# Mutating a helical minibinder against an Achromobacter DUF3077 protein

The starting design is a 75-residue minibinder that lays two helices along a mostly helical surface of its target, a DUF3077 domain-containing protein from Achromobacter.

Starting design: SDIKELLEKLEELKRSLSKLIKALEAILEEMKKNGQSEEDIRKMERIIDKMTNEYMDKLDKIIKKLREAVKKEED

Target: MPHHPLTQNPWSIDTDPEFGLVPLAHLHHIDRTRHAIDAIARLVGNSAFEPDATGSKPLDPWTIAALMGGVQSMCDYVGTLTEAMLEQARSTSTGTEMDRSLHHAASPIPS

On binder helix 1, L6, L13, L20, L24 and I27 form a nonpolar stripe running from target L27 and M85 to A48 and I64. Beside it, binder K9, E12 and S16 pair with target D31, R34 and D38. Helix 2 follows the target from I64 onward. All structures and changes in binding described here are computed predictions, not measurements.

## Y55Q

Replacing the binder's Y55, on helix 2, with glutamine raises predicted affinity. The tyrosine lies against target Q72, C75 and D76 and hydrogen-bonds to D76. Glutamine keeps that bond and still touches Q72 and C75, but no longer presses against D76. A slimmer, flexible amide may fit this polar patch more comfortably than a ring. Y55Q is carried forward.

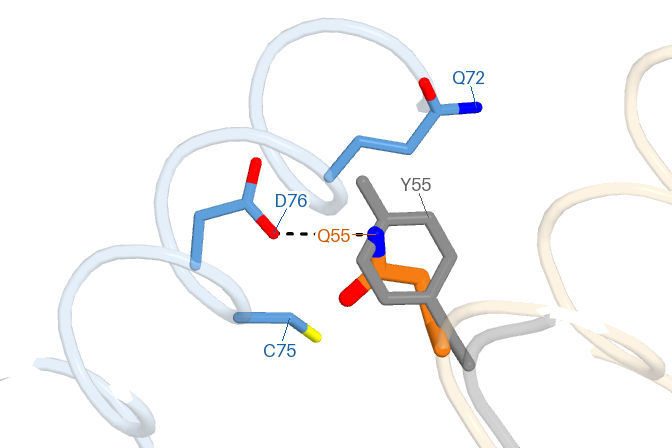
Y55Q beside target Q72, C75 and D76, with the old side chain gray, the new one orange and target residues blue. Here and below, any dashes link polar atoms that lie close in one sampled model; the text goes by what most predictions agree on, which may be fewer bonds.

## K58R

K58R, on helix 2, is predicted to destabilize the complex greatly relative to the best design so far. Both lysine and arginine form a salt bridge with target D76. The losses come elsewhere: binder L6 leaves target I30, binder K9 leaves target L27, and binder K65 loses its salt bridge to target E83. Accommodating the bulkier arginine may shift that end of the binder. K58 stays.

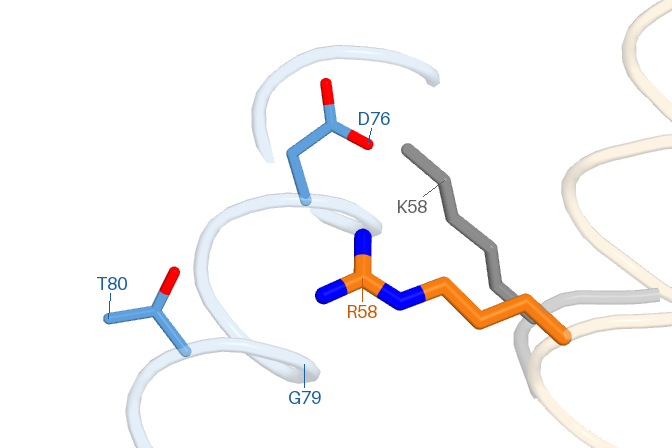
K58R with target D76, G79 and T80.

## S1P

With proline in place of the binder's first serine, predicted affinity is much lower. Neither residue makes a lasting contact with the target from this spot just ahead of helix 1. Farther along, binder L6 loses target T82 and binder L17 loses target C75. The helix may be sitting differently, but local contacts do not explain so large a drop. The mutation is discarded.

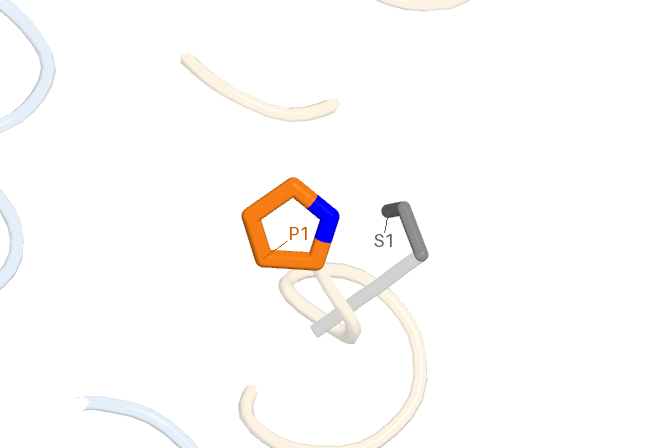
S1P, with the old binder overlaid on the new pose and no target residue near enough to draw.

## K65D

Changing K65 to aspartate, late in helix 2, sharply lowers predicted affinity. The lysine forms a salt bridge with target E83 and rests against L86, whereas aspartate holds on to neither. It is probably too short to reach L86, and it brings negative charge toward an acidic partner. The binder keeps K65.

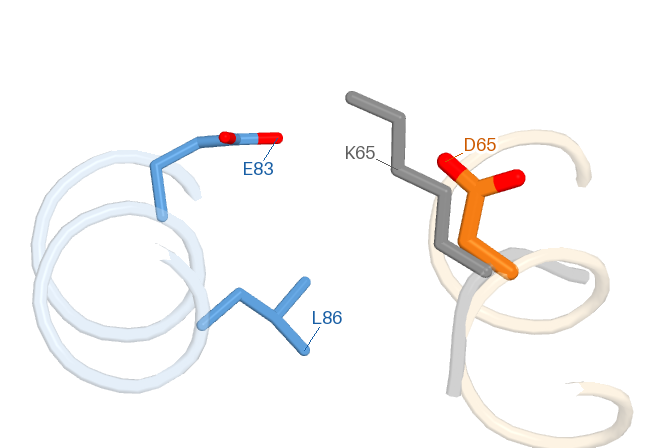
K65D with target E83 and L86.

## L6Q

L6Q, early in helix 1, is predicted to destabilize the complex severely. The leucine nestles among target L27, I30, T82 and M85. With glutamine, the binder cannot be placed reliably, so its new contacts are unknown. A likely cause is the cost of burying an amide in a largely nonpolar pocket. L6 is retained.

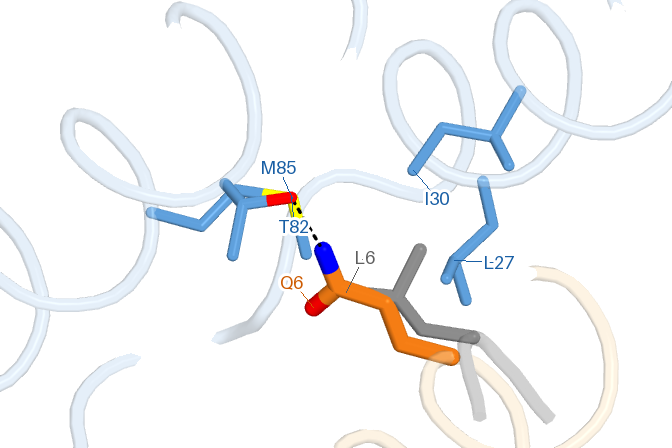
L6Q with target L27, I30, T82 and M85.

## E12N

Predicted affinity is lower when E12 on helix 1 becomes asparagine. Both side chains touch target R34, and binder L20 gains a contact with target I40. Asparagine, however, lacks the negative charge that complements arginine, which may outweigh the added packing. The design is set aside.

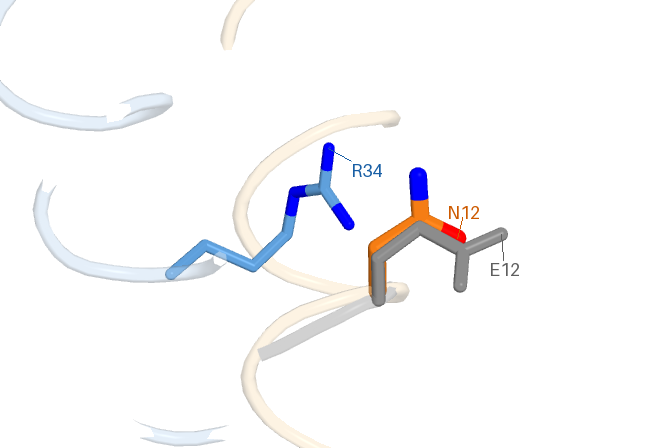
E12N next to target R34.

## E30R

E30R, near the end of helix 1, is predicted to stabilize the complex. The glutamate has no persistent partner, while arginine reaches target P51. That proline lies between E50 and D52 in the target sequence, so exchanging a negative charge for a positive one may help alongside the new contact. E30R joins Y55Q in the best design so far.

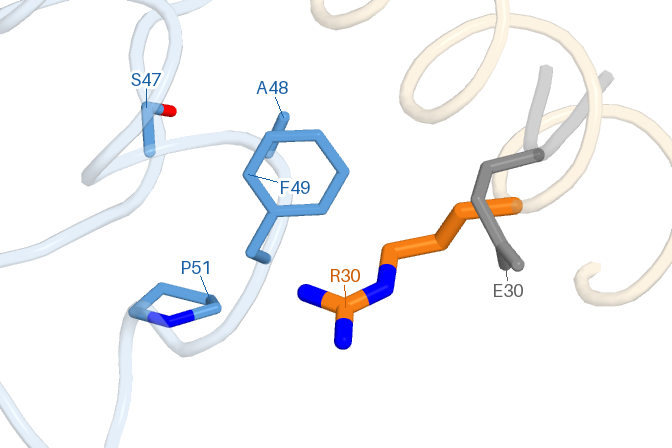
E30R with target S47, A48, F49 and P51.

## S1P and K64E

Pairing S1P at the binder's N-terminus with K64E on helix 2 gives a far lower predicted affinity. This time the proline touches target P23, L24 and L27, which serine does not. Position 64 has no stable target contact as either lysine or glutamate. The earlier result with S1P alone makes proline the likelier cause, though K64E is not tested separately. New contacts evidently do not guarantee a better design, and neither mutation is kept.

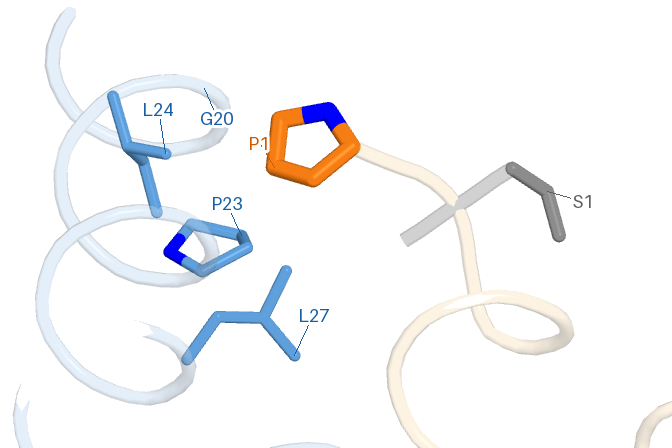
S1P with target G20, P23, L24 and L27, the old binder overlaid on the new pose.

## I3F and I27Y

I3F and I27Y, toward opposite ends of helix 1, together raise predicted affinity. Binder I3 touches only target A89, while phenylalanine also covers V22, M85 and L86. At binder position 27, tyrosine keeps the isoleucine's contacts with target A48 and I64, adds S47 and P61, and hydrogen-bonds to the backbone of L59.

The residues between them adjust. Binder L6 trades target I30 for V22, and binder L10 takes over I30. Binder L13 and S16 lose packing against target I37 and D38 respectively, and binder E12 comes near the like-charged target D31. The larger rings plausibly repay these costs by covering more nonpolar surface, but their contributions cannot be separated. Both are carried forward.

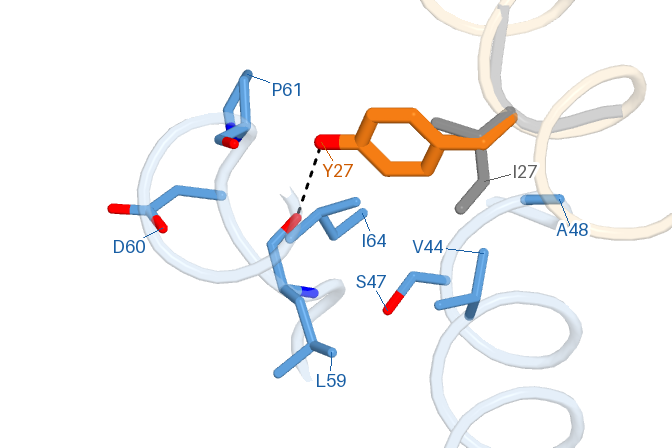
I27Y with target S47, A48, L59, P61 and I64, the old binder overlaid on the new pose.

## K19R

K19R, midway along helix 1, leaves predicted affinity about the same as in the best design so far. Lysine only grazes target D38 and A41, whereas arginine forms a salt bridge with D38. An ion pair at the edge of an interface may gain little over leaving both charges in water. The mutation is not adopted.

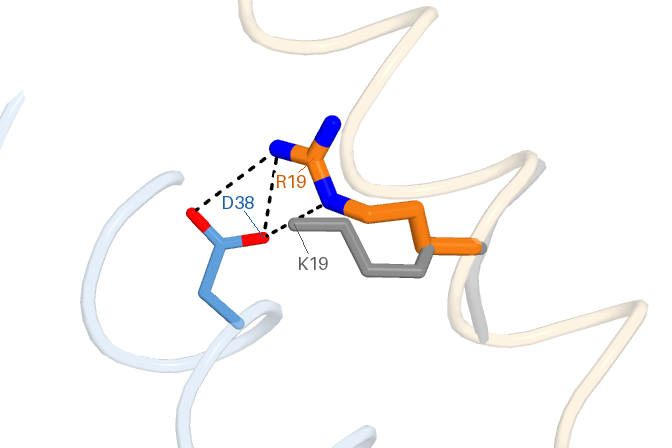
K19R next to target D38.

## K9H

Histidine in place of K9 on helix 1 makes little difference to predicted affinity. The lysine's packing and salt bridge with target D31 give way to a contact with target L27, and binder R30 loses a hydrogen bond to the backbone of target S47. The D31 pairing appears dispensable, or is offset by the new contact. K9 remains.

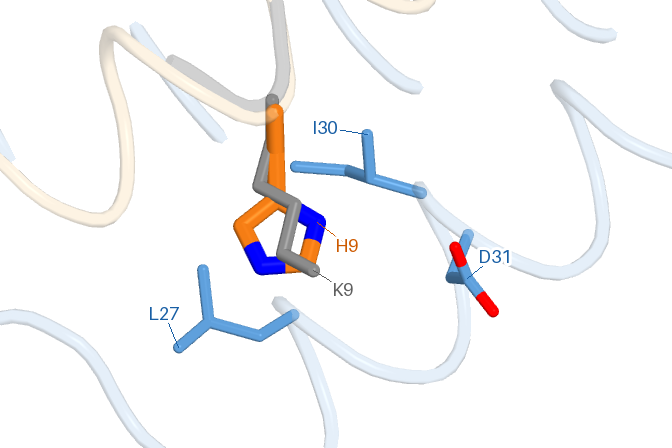
K9H with target L27, I30 and D31.

## R30K

The complex is predicted to be about equally stable with R30K on helix 1. In the best design so far, the arginine bonds to the backbone of target S47 and lies against A48 and P58. Lysine keeps only A48. This suggests that the earlier gain over glutamate owes more to charge than to arginine's particular contacts. R30 is kept.

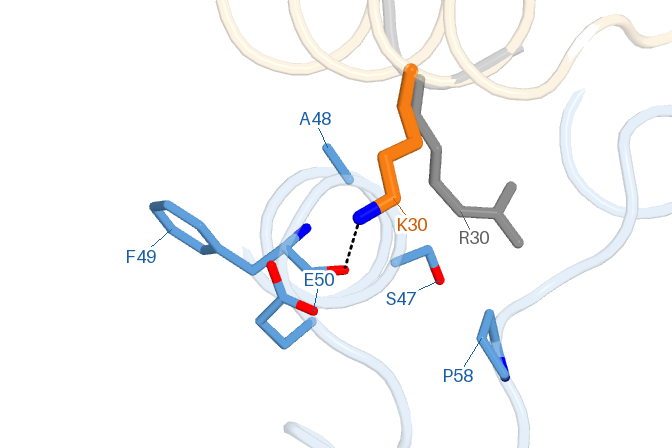
R30K with target S47, A48, F49, E50 and P58.

## L24I

L24I, in the nonpolar stripe of helix 1, has no clear effect on predicted affinity. Leucine touches target V44 and M68, while isoleucine reaches only M68, and the bond from binder R30 to target S47 is lost. The site seems to tolerate a differently branched hydrophobic side chain. L24 stays in place.

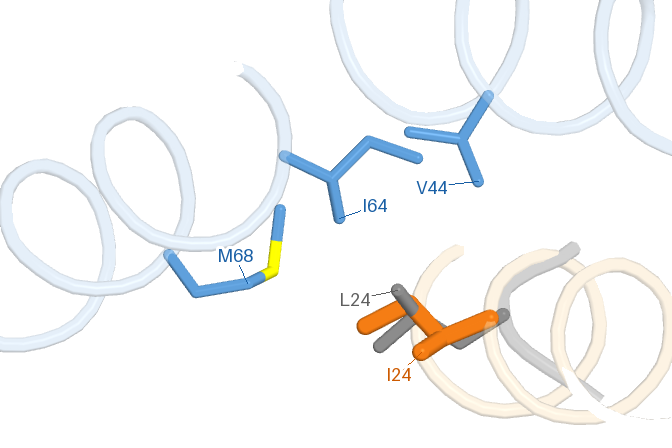
L24I with target V44, I64 and M68.

## A23Y and I62T

Combining A23Y on helix 1 with I62T on helix 2 leaves predicted affinity roughly level. Alanine touches target V44, and tyrosine extends this to A41, G45 and F49. Threonine keeps the isoleucine's contact with target T82 but loses G79. Binder L20 and K65 gain packing against target V44 and E83 respectively, while binder R30 loses its bond to S47. A gain may cancel a loss, or both mutations may be neutral. Neither is carried forward.

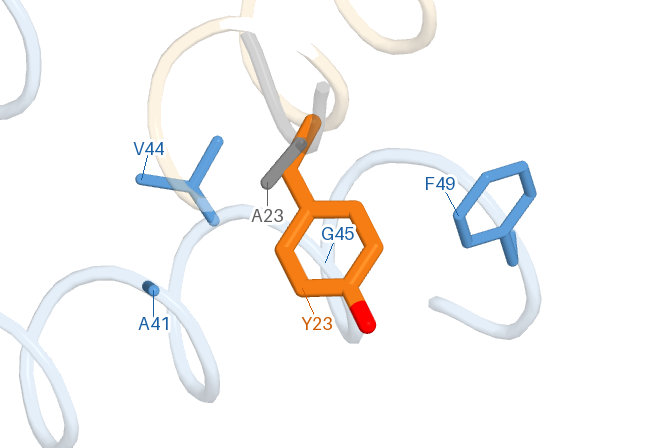
A23Y with target A41, V44, G45 and F49.

## E5A

Trimming E5 on helix 1 to alanine is predicted to leave the complex about as stable. Glutamate leans on target L27, which alanine scarcely reaches. Elsewhere, target P61 exchanges binder Y27 for binder D40, and binder M51 meets target M68. The contact from position 5 appears to contribute little. The best design so far is unchanged.

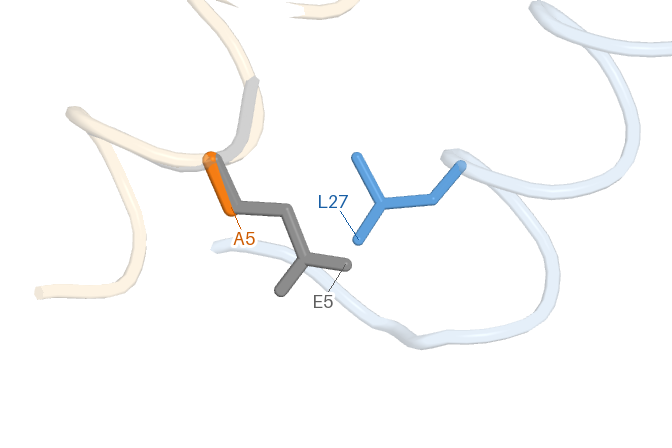
E5A next to target L27.

## Y27M

Predicted affinity holds about steady when the binder's Y27 becomes methionine. The new side chain still touches target S47, A48 and I64, but gives up P61 and the backbone bond to L59. Binder D40 and K43 move against target P61 as binder M44 leaves it, and binder M51 gains target M68. Binder L24 loses target V44, and R30 its bond to S47.

Tyrosine's ring and hydrogen bond therefore seem unnecessary. This hints that F3 matters in the earlier pair, although methionine may also improve on isoleucine. Y27 is retained.

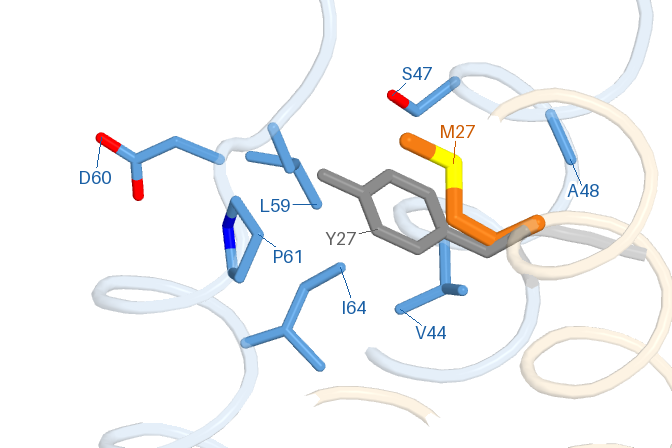
Y27M with target S47, A48, L59, P61 and I64.

## K9R

K9R on helix 1 brings essentially no change in predicted affinity. Arginine preserves the salt bridge to target D31 without the lysine's close packing, and binder R30 loses its bond to target S47. Together with K9H, this points to a tolerant position. The lysine stays.

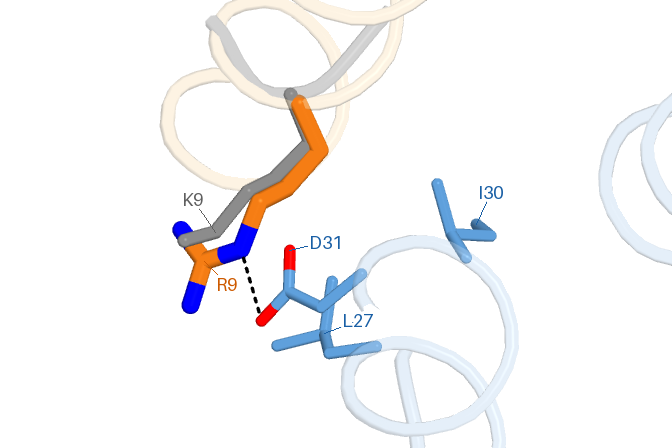
K9R with target L27, I30 and D31.

## K19R and I47V

A design with K19R on helix 1 and I47V on helix 2 roughly matches the best design so far in predicted affinity. R19 again turns a glancing contact with target D38 into a salt bridge. Valine touches target A65 and M68 just as isoleucine does, and binder M51 also reaches M68. Since K19R alone is neutral, the smaller side chain at 47 probably costs little. Neither mutation is taken up.

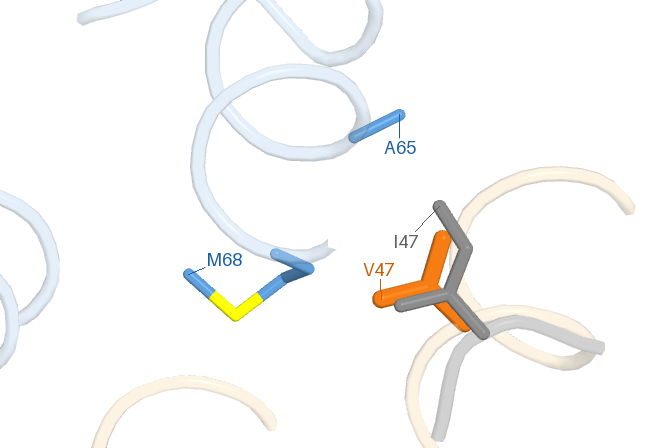
I47V with target A65 and M68.

## E5D

Shortening E5 on helix 1 to aspartate leaves predicted affinity about where it is. The charge is preserved, but the contact with target L27 disappears. As with alanine, the binder seems able to spare it. E5 is kept.

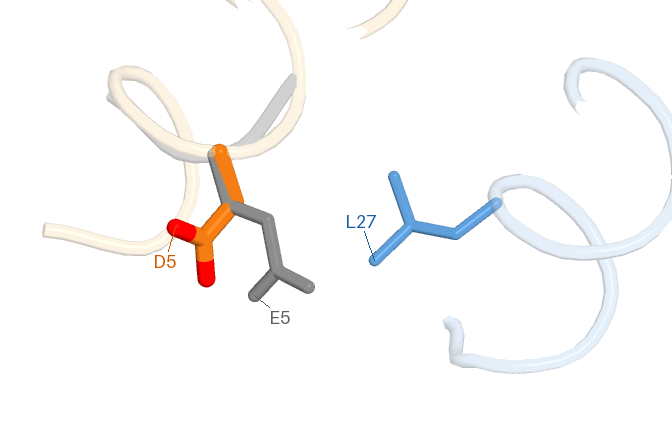
E5D next to target L27.

## Y55Q, E30R, I3F and I27Y together

The best design overall carries these four mutations. Its predicted affinity is far higher than that of the starting design, and its interface is modelled with confidence.

Final design: SDFKELLEKLEELKRSLSKLIKALEAYLERMKKNGQSEEDIRKMERIIDKMTNEQMDKLDKIIKKLREAVKKEED

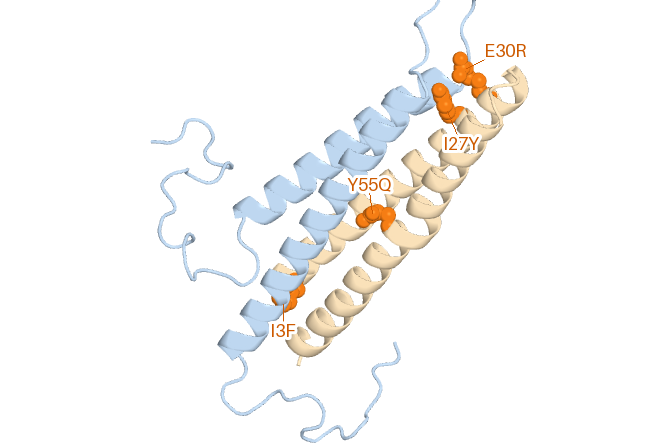
The final complex, with the target pale blue, the binder pale orange and side chains that differ from the start as orange spheres.

## What this target wants from a binder

The predictions favor a long nonpolar face, built from binder L6, L10, L13, L20 and L24 and supported by M44, I47, M51 and I62. L6, against target V22, L27 and M85, appears to need a hydrophobic side chain. Larger residues at the ends are favored as a pair: phenylalanine at 3, and tyrosine or methionine at 27 against target A48 and I64.

Among the binder's polar positions, the predictions prefer glutamine to tyrosine at 55, lysines at 58 and 65 facing target D76 and E83, glutamate at 12 facing target R34, and arginine or lysine at 30. Binder positions 5, 9, 19, 24 and 47 accept the substitutions tried, and an added salt bridge to target D38 brings no clear benefit.

The predictions argue against a polar residue at 6, an acid at 65, removing the charge at 12, proline at 1, and even the conservative swap to arginine at 58.